# Side-chain swaps in a nanobody against a Euzebya carrier domain

Carboxylates are costly to strip of water, whereas hydrocarbon side chains gain from being buried. A site that mixes the two asks a binder to cover its greasy parts without stranding its charges. This was the problem posed by a largely helical, acidic surface on a carrier domain-containing protein from Euzebya. All structures and binding outcomes here were predicted by computation, and none came from an assay.

Target sequence: MTGDEIYSLLAPRLQAVLALDALPAPTARFDEDLHADSLDLVEVVEGVEQDLADAGVRVRLPEDELRDLETVRDAAEAFAALTRKEPK

Starting nanobody: QVQLVESGGGLVQAGGSLRLSCAASGRTSSINAIGWFRQAQGKEREFVATIESLLGRTYYTNSVKGRFTISRDDATNTVYLQMNSLKPEDTAIYYCAAIEGGRLRDFLGGTAPDYWGQGTQVTVSS

Here is the predicted structure of the unmutated complex.
């Protein structure tokens, strides 16, 4: 899957979890722009993992990558890269 | 139920460095984040930096980004604030603080921490 396709899953979940007025831009930084904490990020990422699993794509974002995510685009591209590998 | 003890404050010249320590004891397993606030004379106490327990993500106020680094040593249950390139405007009492309940964004939005240390003075001379 592409980063844009992952963004389409990721952005609505960020909006819901963080109670944002609008979908976050891909360039939005989790800490500085969205004020997301670790619980927010875990909840959003687990949701995207489930969305992908419902579509037959089984991936898991490692915790060390989750810790180091800076922007929404970073998360989308990390997931996109995982979906291009063989399912485990 | 949680005790926080700061150390490492002192007098330093502008451009210098200090490392603050915050030793946590008691029922620390429920602590979501430990961090630092500071209060300059005549000013409100302000957030400086924090480190979360879950993923170890770190957060800094803009005026200290790139100069201060917060870290955690789980073996000693201690949080550190490495302060580099110190400026006279960094002069303040530095408080260790911990949040047990609530979320980090509520805390950054002005919700008071659950626990405070006694404070340690940092003075930066020009």
């Amino acid at each position: 899957m592409t980063g844009d396709e992952i963004y389409s899953l990721l952005a609505p979940r960020l909006q819901a979890v963080l109670a944002l007025d609008a979908l976050p831009a891909p360039t939005a930084r989790f800490d500085e722009d969205l004020h997301a904490d670790s619980l927010d990020l875990v909840e959003v990422v687990e949701g995207v993992e489930q969305d992908l699993a419902d579509a037959g794509v089984r991936v898991r974002l490692p915790e060390d990558e989750l810790r180091d995510l800076e922007t929404v685009r970073d998360a989308a591209e990390a997931f996109a890269a995982l979906t291009r590998k063989e399912p485990k | 139920q949680v005790q926080l003890v700061e150390s490492g404050g002192g007098l330093v010249q502008a451009g210098g460095s200090l490392r603050l320590s915050c030793a946590a004891s008691g029922r620390t397993s429920s602590i979501n984040a430990i961090g630092w606030f500071r209060q300059a004379q005549g000013k409100e106490r302000e957030f400086v930096a924090t480190i979360e327990s879950l993923l170890g993500r770190t957060y800094y106020t803009n005026s200290v980004k790139g100069r201060f680094t917060i870290s955690r040593d789980d073996a000693t249950n201690t949080v550190y604030l490495q302060m580099n390139s110190l400026k006279p405007e960094d002069t303040a009492i530095y408080y260790c603080a911990a949040i047990e309940g609530g979320r980090l964004r509520d805390f950054l939005g002005g919700t008071a921490p659950d626990y405070w240390g006694q404070g340690t003075q940092v003075t930066v001379s020009s």

Residues are numbered sequentially along each chain, without an antibody numbering scheme. The starting nanobody met the target through its CDR2 and CDR3 loops and through framework Lys65, which paired with target Glu32. Every swap was made in the nanobody, and each mutant was compared with the parent sequence, the best design up to that point.

## 1. p.Glu52Asp and p.Arg57Trp

This mutant showed reduced predicted binding to the target. In CDR2, Glu52 had hydrogen-bonded to target Ser38. Arg57 had formed a salt bridge with target Asp31, packed against Leu41 and Arg67, and hydrogen-bonded to the backbone of Leu66, Arg67 and Leu69. Tryptophan could hardly reproduce that network, but the mutant had no reliable pose, and the two swaps could not be judged separately.

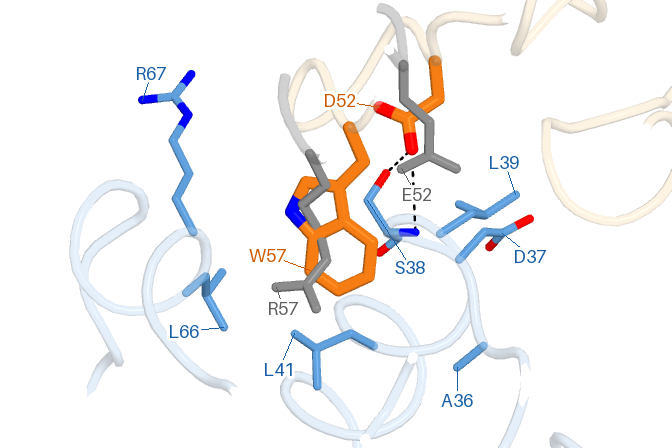
The p.Glu52Asp and p.Arg57Trp swaps near target Ser38, Leu41, Leu66 and Arg67, with old side chains gray, new ones orange and target residues blue. Each close-up shows one of several predicted models, with close polar atoms joined by dashes; the text goes by what most predictions agree on, which may be fewer bonds.

## 2. p.Arg57Lys and p.Tyr59Ile

This mutant was predicted to be a far worse binder than the parent sequence, and its placement was uncertain. Lysine kept the charge but lacked arginine's broad array of hydrogen-bond donors. Isoleucine removed the CDR2 ring that had rested on target Asp31. Either loss could have mattered.

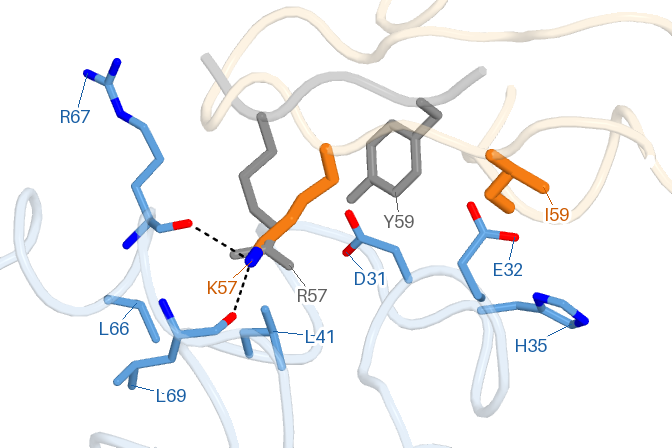
The p.Arg57Lys and p.Tyr59Ile swaps near target Asp31, Leu41 and Arg67.

## 3. p.Arg103Lys

Under this swap, predicted affinity moved downward. Arg103 of CDR3 had bridged target Asp37 and Asp40 while lying against Leu39. No dependable pose emerged with lysine, suggesting that charge alone could not replace the flat, forked guanidinium group.

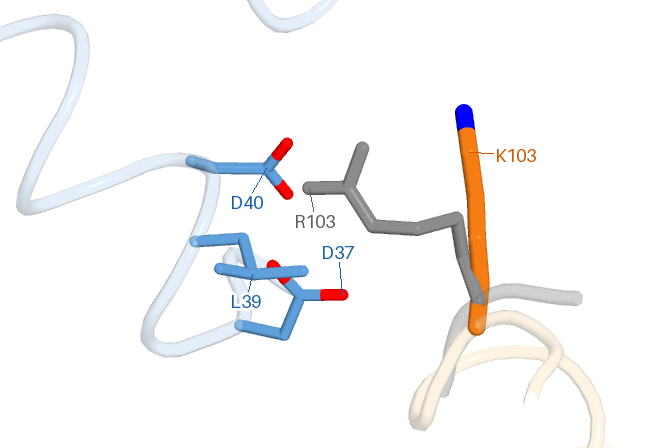
The p.Arg103Lys swap beside target Asp37, Leu39 and Asp40.

## 4. p.Tyr59Asn and p.Arg105Glu

The prediction placed this mutant far below the parent sequence, with no settled binding mode. Asparagine gave up the ring against target Asp31, while glutamate reversed a CDR3 charge that had paired with target Asp40. Repulsion plausibly added to lost packing.

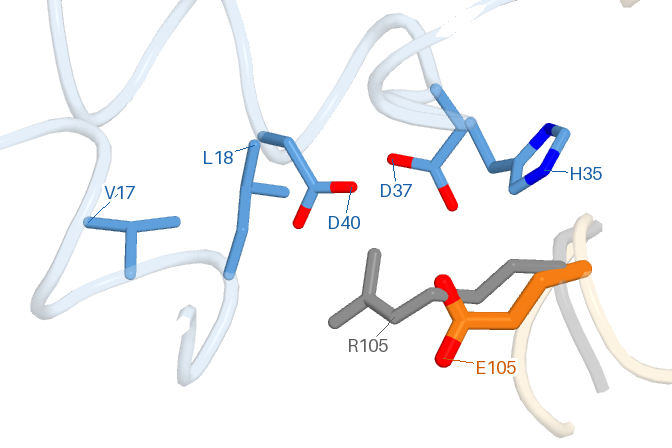
The p.Arg105Glu swap near target Asp37 and Asp40, overlaid on the parent's pose.

## 5. p.Leu55Gly and p.Arg57Trp

For this pair, binding was expected to fall sharply. Leu55 of CDR2 had covered target Ser38, Val42 and Leu66, and glycine offered no side chain to do so. Arg57 was lost as well, and the complex could not be modelled with confidence.

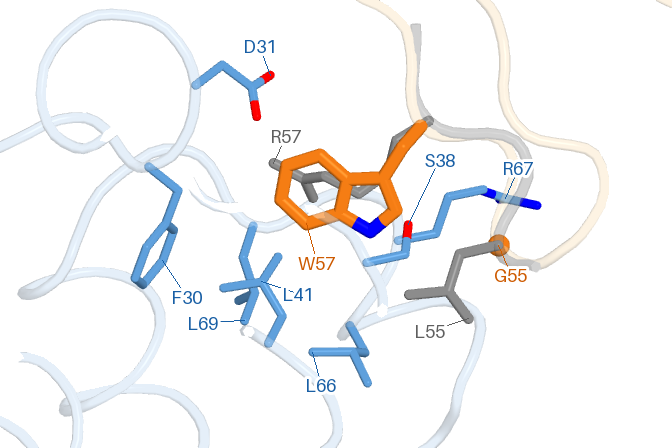
The p.Leu55Gly and p.Arg57Trp swaps near target Ser38, Leu41 and Leu66, overlaid on the parent's pose.

## 6. p.Leu55Glu and p.Arg57Lys

This mutant showed greatly reduced predicted binding and no trustworthy pose. Glutamate replaced the leucine that had covered target Val42 and Leu66, where burying a charge would probably be costly. Lysine at 57 may have contributed too.

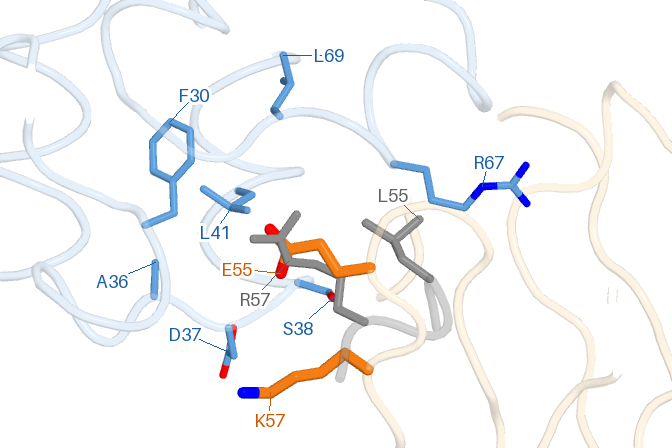
The p.Leu55Glu and p.Arg57Lys swaps near target Ser38, Leu41 and Arg67.

## 7. p.Ala33Leu and p.Leu108Arg

This mutant was predicted to be a better binder than the parent sequence. Neither original residue had touched the target steadily, nor did the new Leu33 in CDR1. Arg108 of CDR3, however, formed a salt bridge with target Asp31, while the bridge from binder Arg105 to target Asp40 disappeared. The new ion pair offered a plausible explanation, although it was not isolated. Both swaps were carried forward.

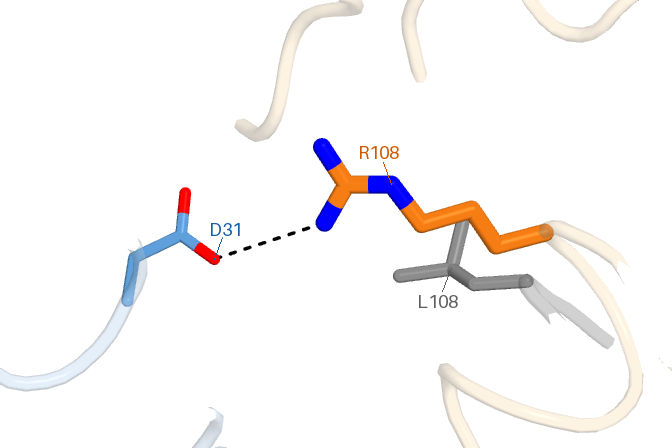
The p.Leu108Arg swap beside target Asp31, with the old binder overlaid on the new pose.

## 8. p.Leu54Asp and p.Arg103Glu

Under these swaps, predicted affinity moved steeply downward, and the pose became uncertain. Leu54 of CDR2 had packed against target Ser38 and Leu39, and Arg103 had paired with target Asp37 and Asp40. Carboxylates probably suited neither the nonpolar contact nor the acidic one.

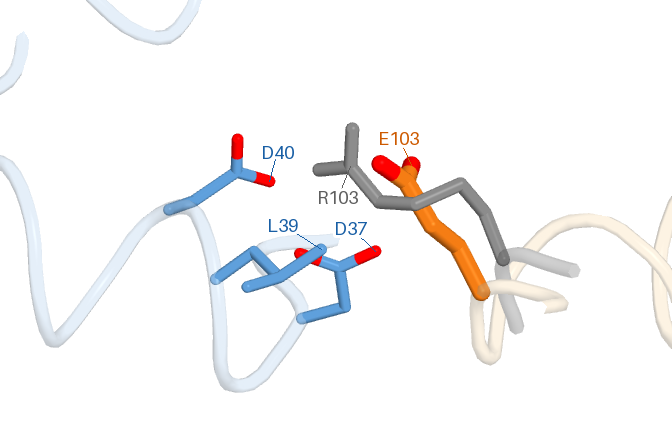
The p.Arg103Glu swap near target Asp37, Leu39 and Asp40, overlaid on the parent's pose.

## 9. p.Arg103Gly

The prediction ranked this mutant far below the parent sequence and left its placement unresolved. Glycine removed both the charge that met target Asp37 and Asp40 and the chain that covered Leu39. The milder penalty with lysine, though in an earlier background, suggested that a long cation preserved part of arginine's role.

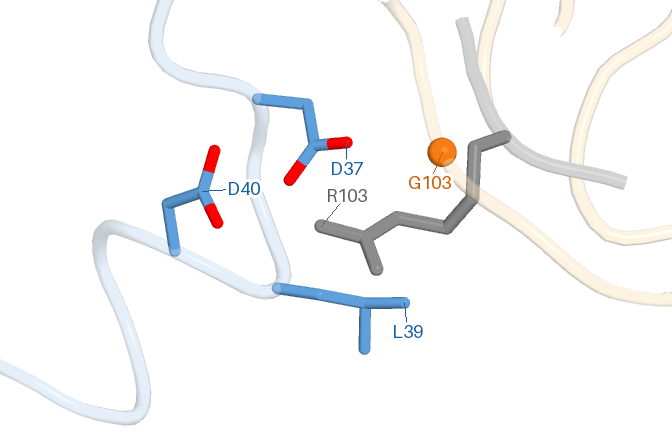
The p.Arg103Gly swap beside target Asp37, Leu39 and Asp40.

## 10. p.Glu52Gln and p.Arg108Tyr

For this pair, binding was expected to fall greatly, and no credible pose was found. Glutamine neutralized the hydrogen-bond partner of target Ser38, and tyrosine could not keep the salt bridge to target Asp31. Both polar interactions may have suffered.

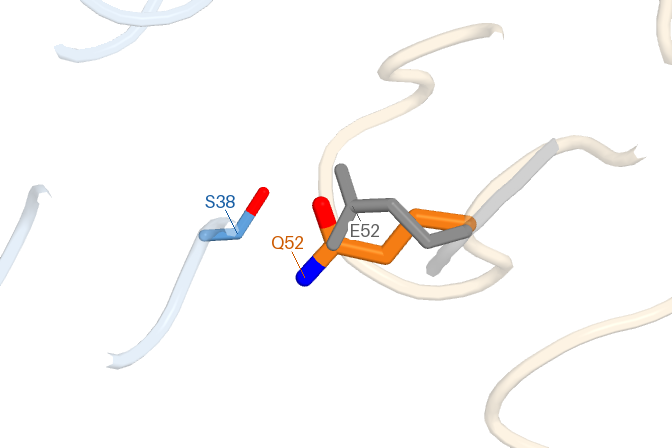
The p.Glu52Gln swap beside target Ser38, overlaid on the parent's pose.

## 11. p.Ile99Thr and p.Asp114Tyr

This mutant showed improved predicted binding. Neither CDR3 position made lasting contact with the target before or after, so contacts did not explain the gain. A change in loop shape or the removal of a negative charge might have helped. Both swaps joined the parent sequence.

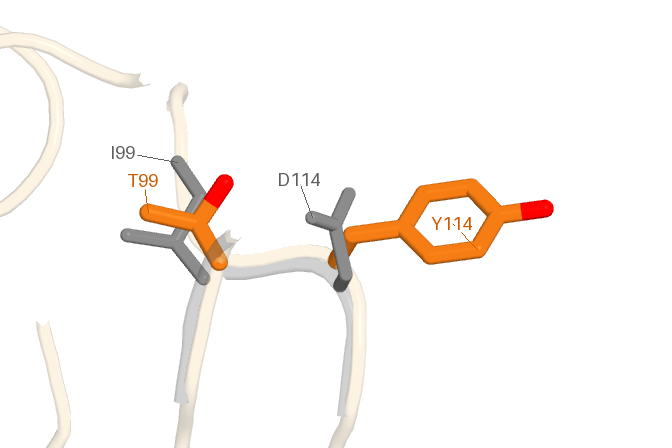
The p.Ile99Thr and p.Asp114Tyr swaps, with no target residue close enough to draw.

## 12. p.Gly56Gln and p.Tyr59Val

This mutant was predicted to be a far worse binder than the parent sequence. Gln56 in CDR2 merely grazed target Arg67, as glycine had, and Val59 kept only a faint touch on target Asp31. Binder Glu52 gained a backbone hydrogen bond to target Ser38 but also pressed against the like-charged Asp37. Lost ring packing and new repulsion may have outweighed that bond.

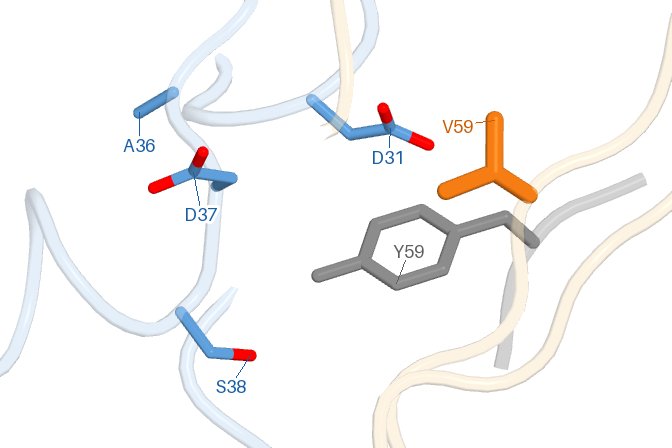
The p.Tyr59Val swap near target Asp31, Asp37 and Ser38.

## 13. p.Glu52His and p.Arg108Lys

Under these swaps, predicted affinity moved strongly downward, with no well-defined complex. Histidine replaced the carboxylate at target Ser38 with a bulkier ring, and lysine shortened the cation reaching toward target Asp31. Either could have upset the geometry.

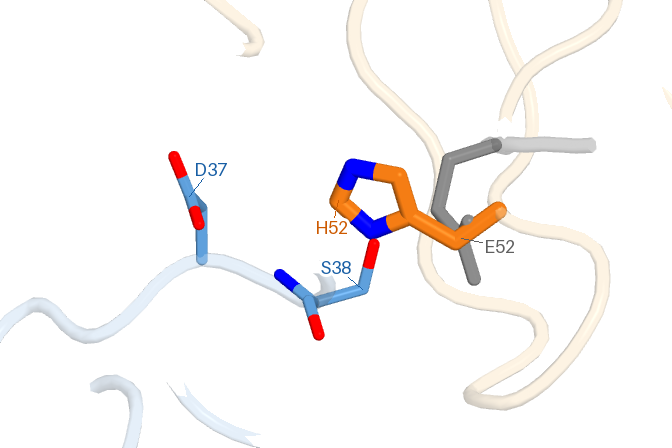
The p.Glu52His swap near target Asp37 and Ser38.

## 14. p.Tyr59His

The prediction placed this mutant below the parent sequence. Histidine still packed against target Asp31 and added a hydrogen bond to it, while binder Glu52 gained one to the backbone of target Ser38. The contacts thus left the decline unexplained. Tyrosine's larger ring may simply have fitted better.

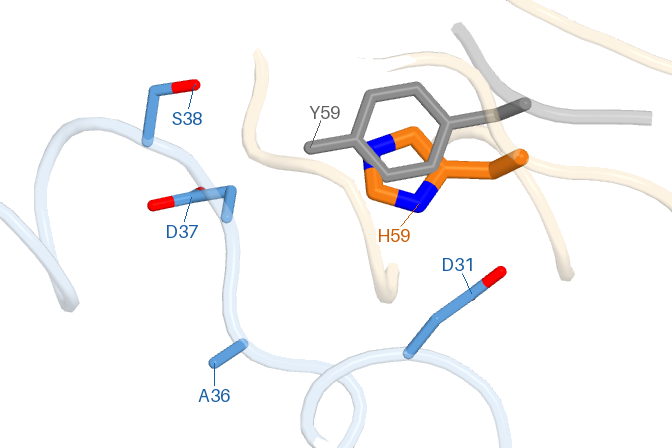
The p.Tyr59His swap near target Asp31, Asp37 and Ser38.

## 15. p.Leu55Lys and p.Gly56Trp

For this pair, binding was expected to fall steeply, and the pose was unreliable. Leu55 had by now packed against target Glu63 as well as Ser38, Val42 and Leu66. Lysine brought a charge to this partly nonpolar patch, and tryptophan may have crowded the loop beside target Arg67.

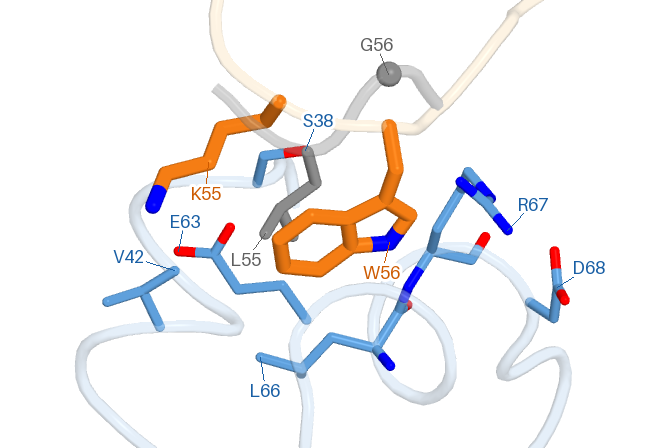
The p.Leu55Lys and p.Gly56Trp swaps near target Val42, Glu63, Leu66 and Arg67, overlaid on the parent's pose.

## 16. p.Ser53Gly and p.Asp106Tyr

This mutant showed much weaker predicted binding. Neither position 53 in CDR2 nor 106 in CDR3 held a steady target contact in either design. Elsewhere, binder Leu55 lost its packing on target Val42, while binder Lys65 gained packing on target Glu32. The swaps may therefore have acted indirectly, by shifting the loops.

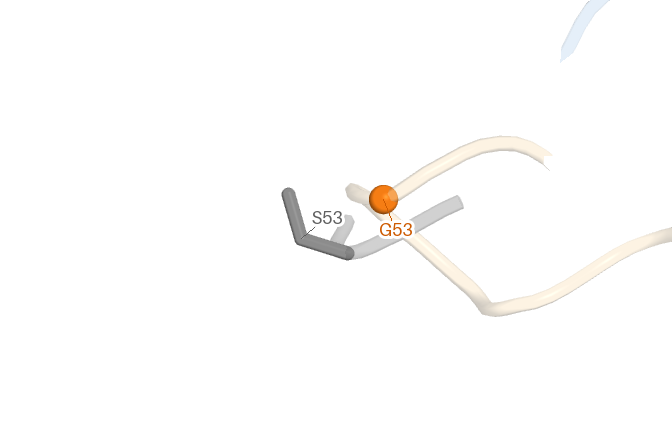
The p.Ser53Gly swap, with no target residue close enough to draw.

## 17. p.Leu104Asn

This mutant was predicted to be a far worse binder than the parent sequence. Leu104 of CDR3 had lain against target Asp37, whereas asparagine made no stable contact. Even beside an acidic residue, nonpolar bulk apparently served better than a small amide.

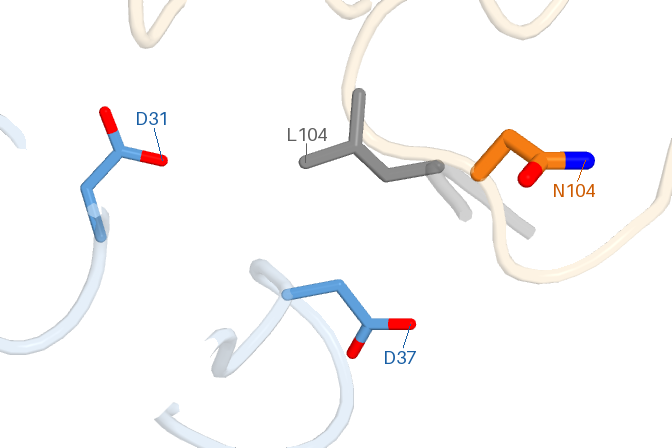
The p.Leu104Asn swap near target Asp31 and Asp37.

## 18. p.Gly56Pro and p.Arg103Tyr

Under these swaps, predicted affinity moved far downward, and no convincing pose remained. Tyrosine could not form salt bridges with target Asp37 and Asp40, consistent with the other losses at 103. Proline may also have strained CDR2 near target Arg67.

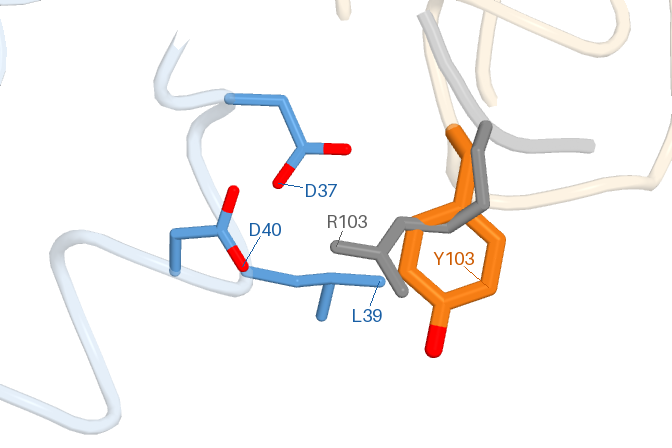
The p.Arg103Tyr swap near target Asp37, Leu39 and Asp40, overlaid on the parent's pose.

## 19. p.Glu52Asp

The prediction placed this mutant above the parent sequence, and the swap was kept. Aspartate retained the hydrogen bond to target Ser38 without glutamate's packing there, and binder Leu54 gained contact with target Val42. The shorter side chain may have let CDR2 settle closer. This result pointed to p.Arg57Trp as the likely liability in the first mutant, although the backgrounds differed.

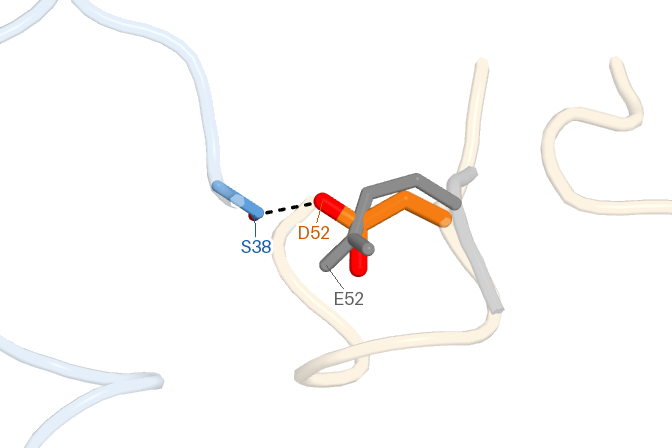
The p.Glu52Asp swap beside target Ser38.

## The resulting design

The best design carried p.Ala33Leu, p.Glu52Asp, p.Ile99Thr, p.Leu108Arg and p.Asp114Tyr. It was predicted to bind far better than the starting nanobody, and its interface was modelled with confidence.

Final nanobody: QVQLVESGGGLVQAGGSLRLSCAASGRTSSINLIGWFRQAQGKEREFVATIDSLLGRTYYTNSVKGRFTISRDDATNTVYLQMNSLKPEDTAIYYCAATEGGRLRDFRGGTAPYYWGQGTQVTVSS

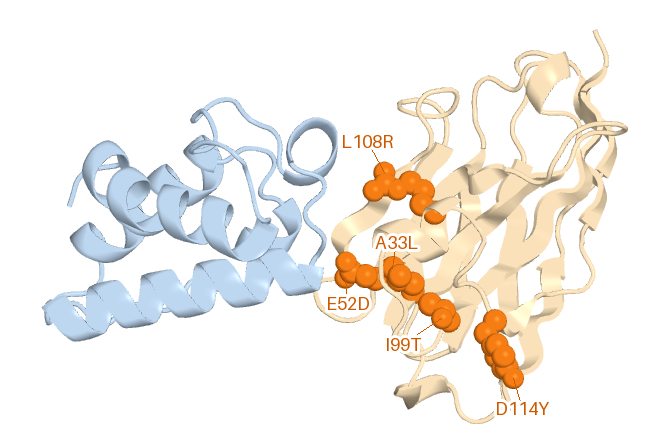
The final complex, with the target pale blue, the binder pale orange and side chains that differ from the start as orange spheres.

## What the predictions favored

The predictions favored cations facing the target's carboxylates: binder Arg103 at Asp37 and Asp40, Arg108 at Asp31, and the untested Lys65 at Glu32. Binder Arg57 ended without its salt bridge to target Asp31 but kept its packing and its hydrogen bonds to the backbone of Leu66, Arg67 and Leu69.

Close packing complemented these charges. Binder Leu54 and Leu55 covered the patch around target Leu39, Val42 and Leu66, while binder Tyr59 and Leu104 rested on target Asp31 and Asp37, respectively. At binder position 52, a short carboxylate was the preferred partner for target Ser38.

The changes to avoid, on these predictions, were any replacement of Arg103, even by lysine, smaller residues at 59, and a small polar residue at 104. Replacing Arg57, Arg108 or Gly56, or putting charge at 54 or 55, also accompanied predicted losses, though only in paired swaps. Overall, the modelled site favored arginines at its acids and leucines over its nonpolar surface.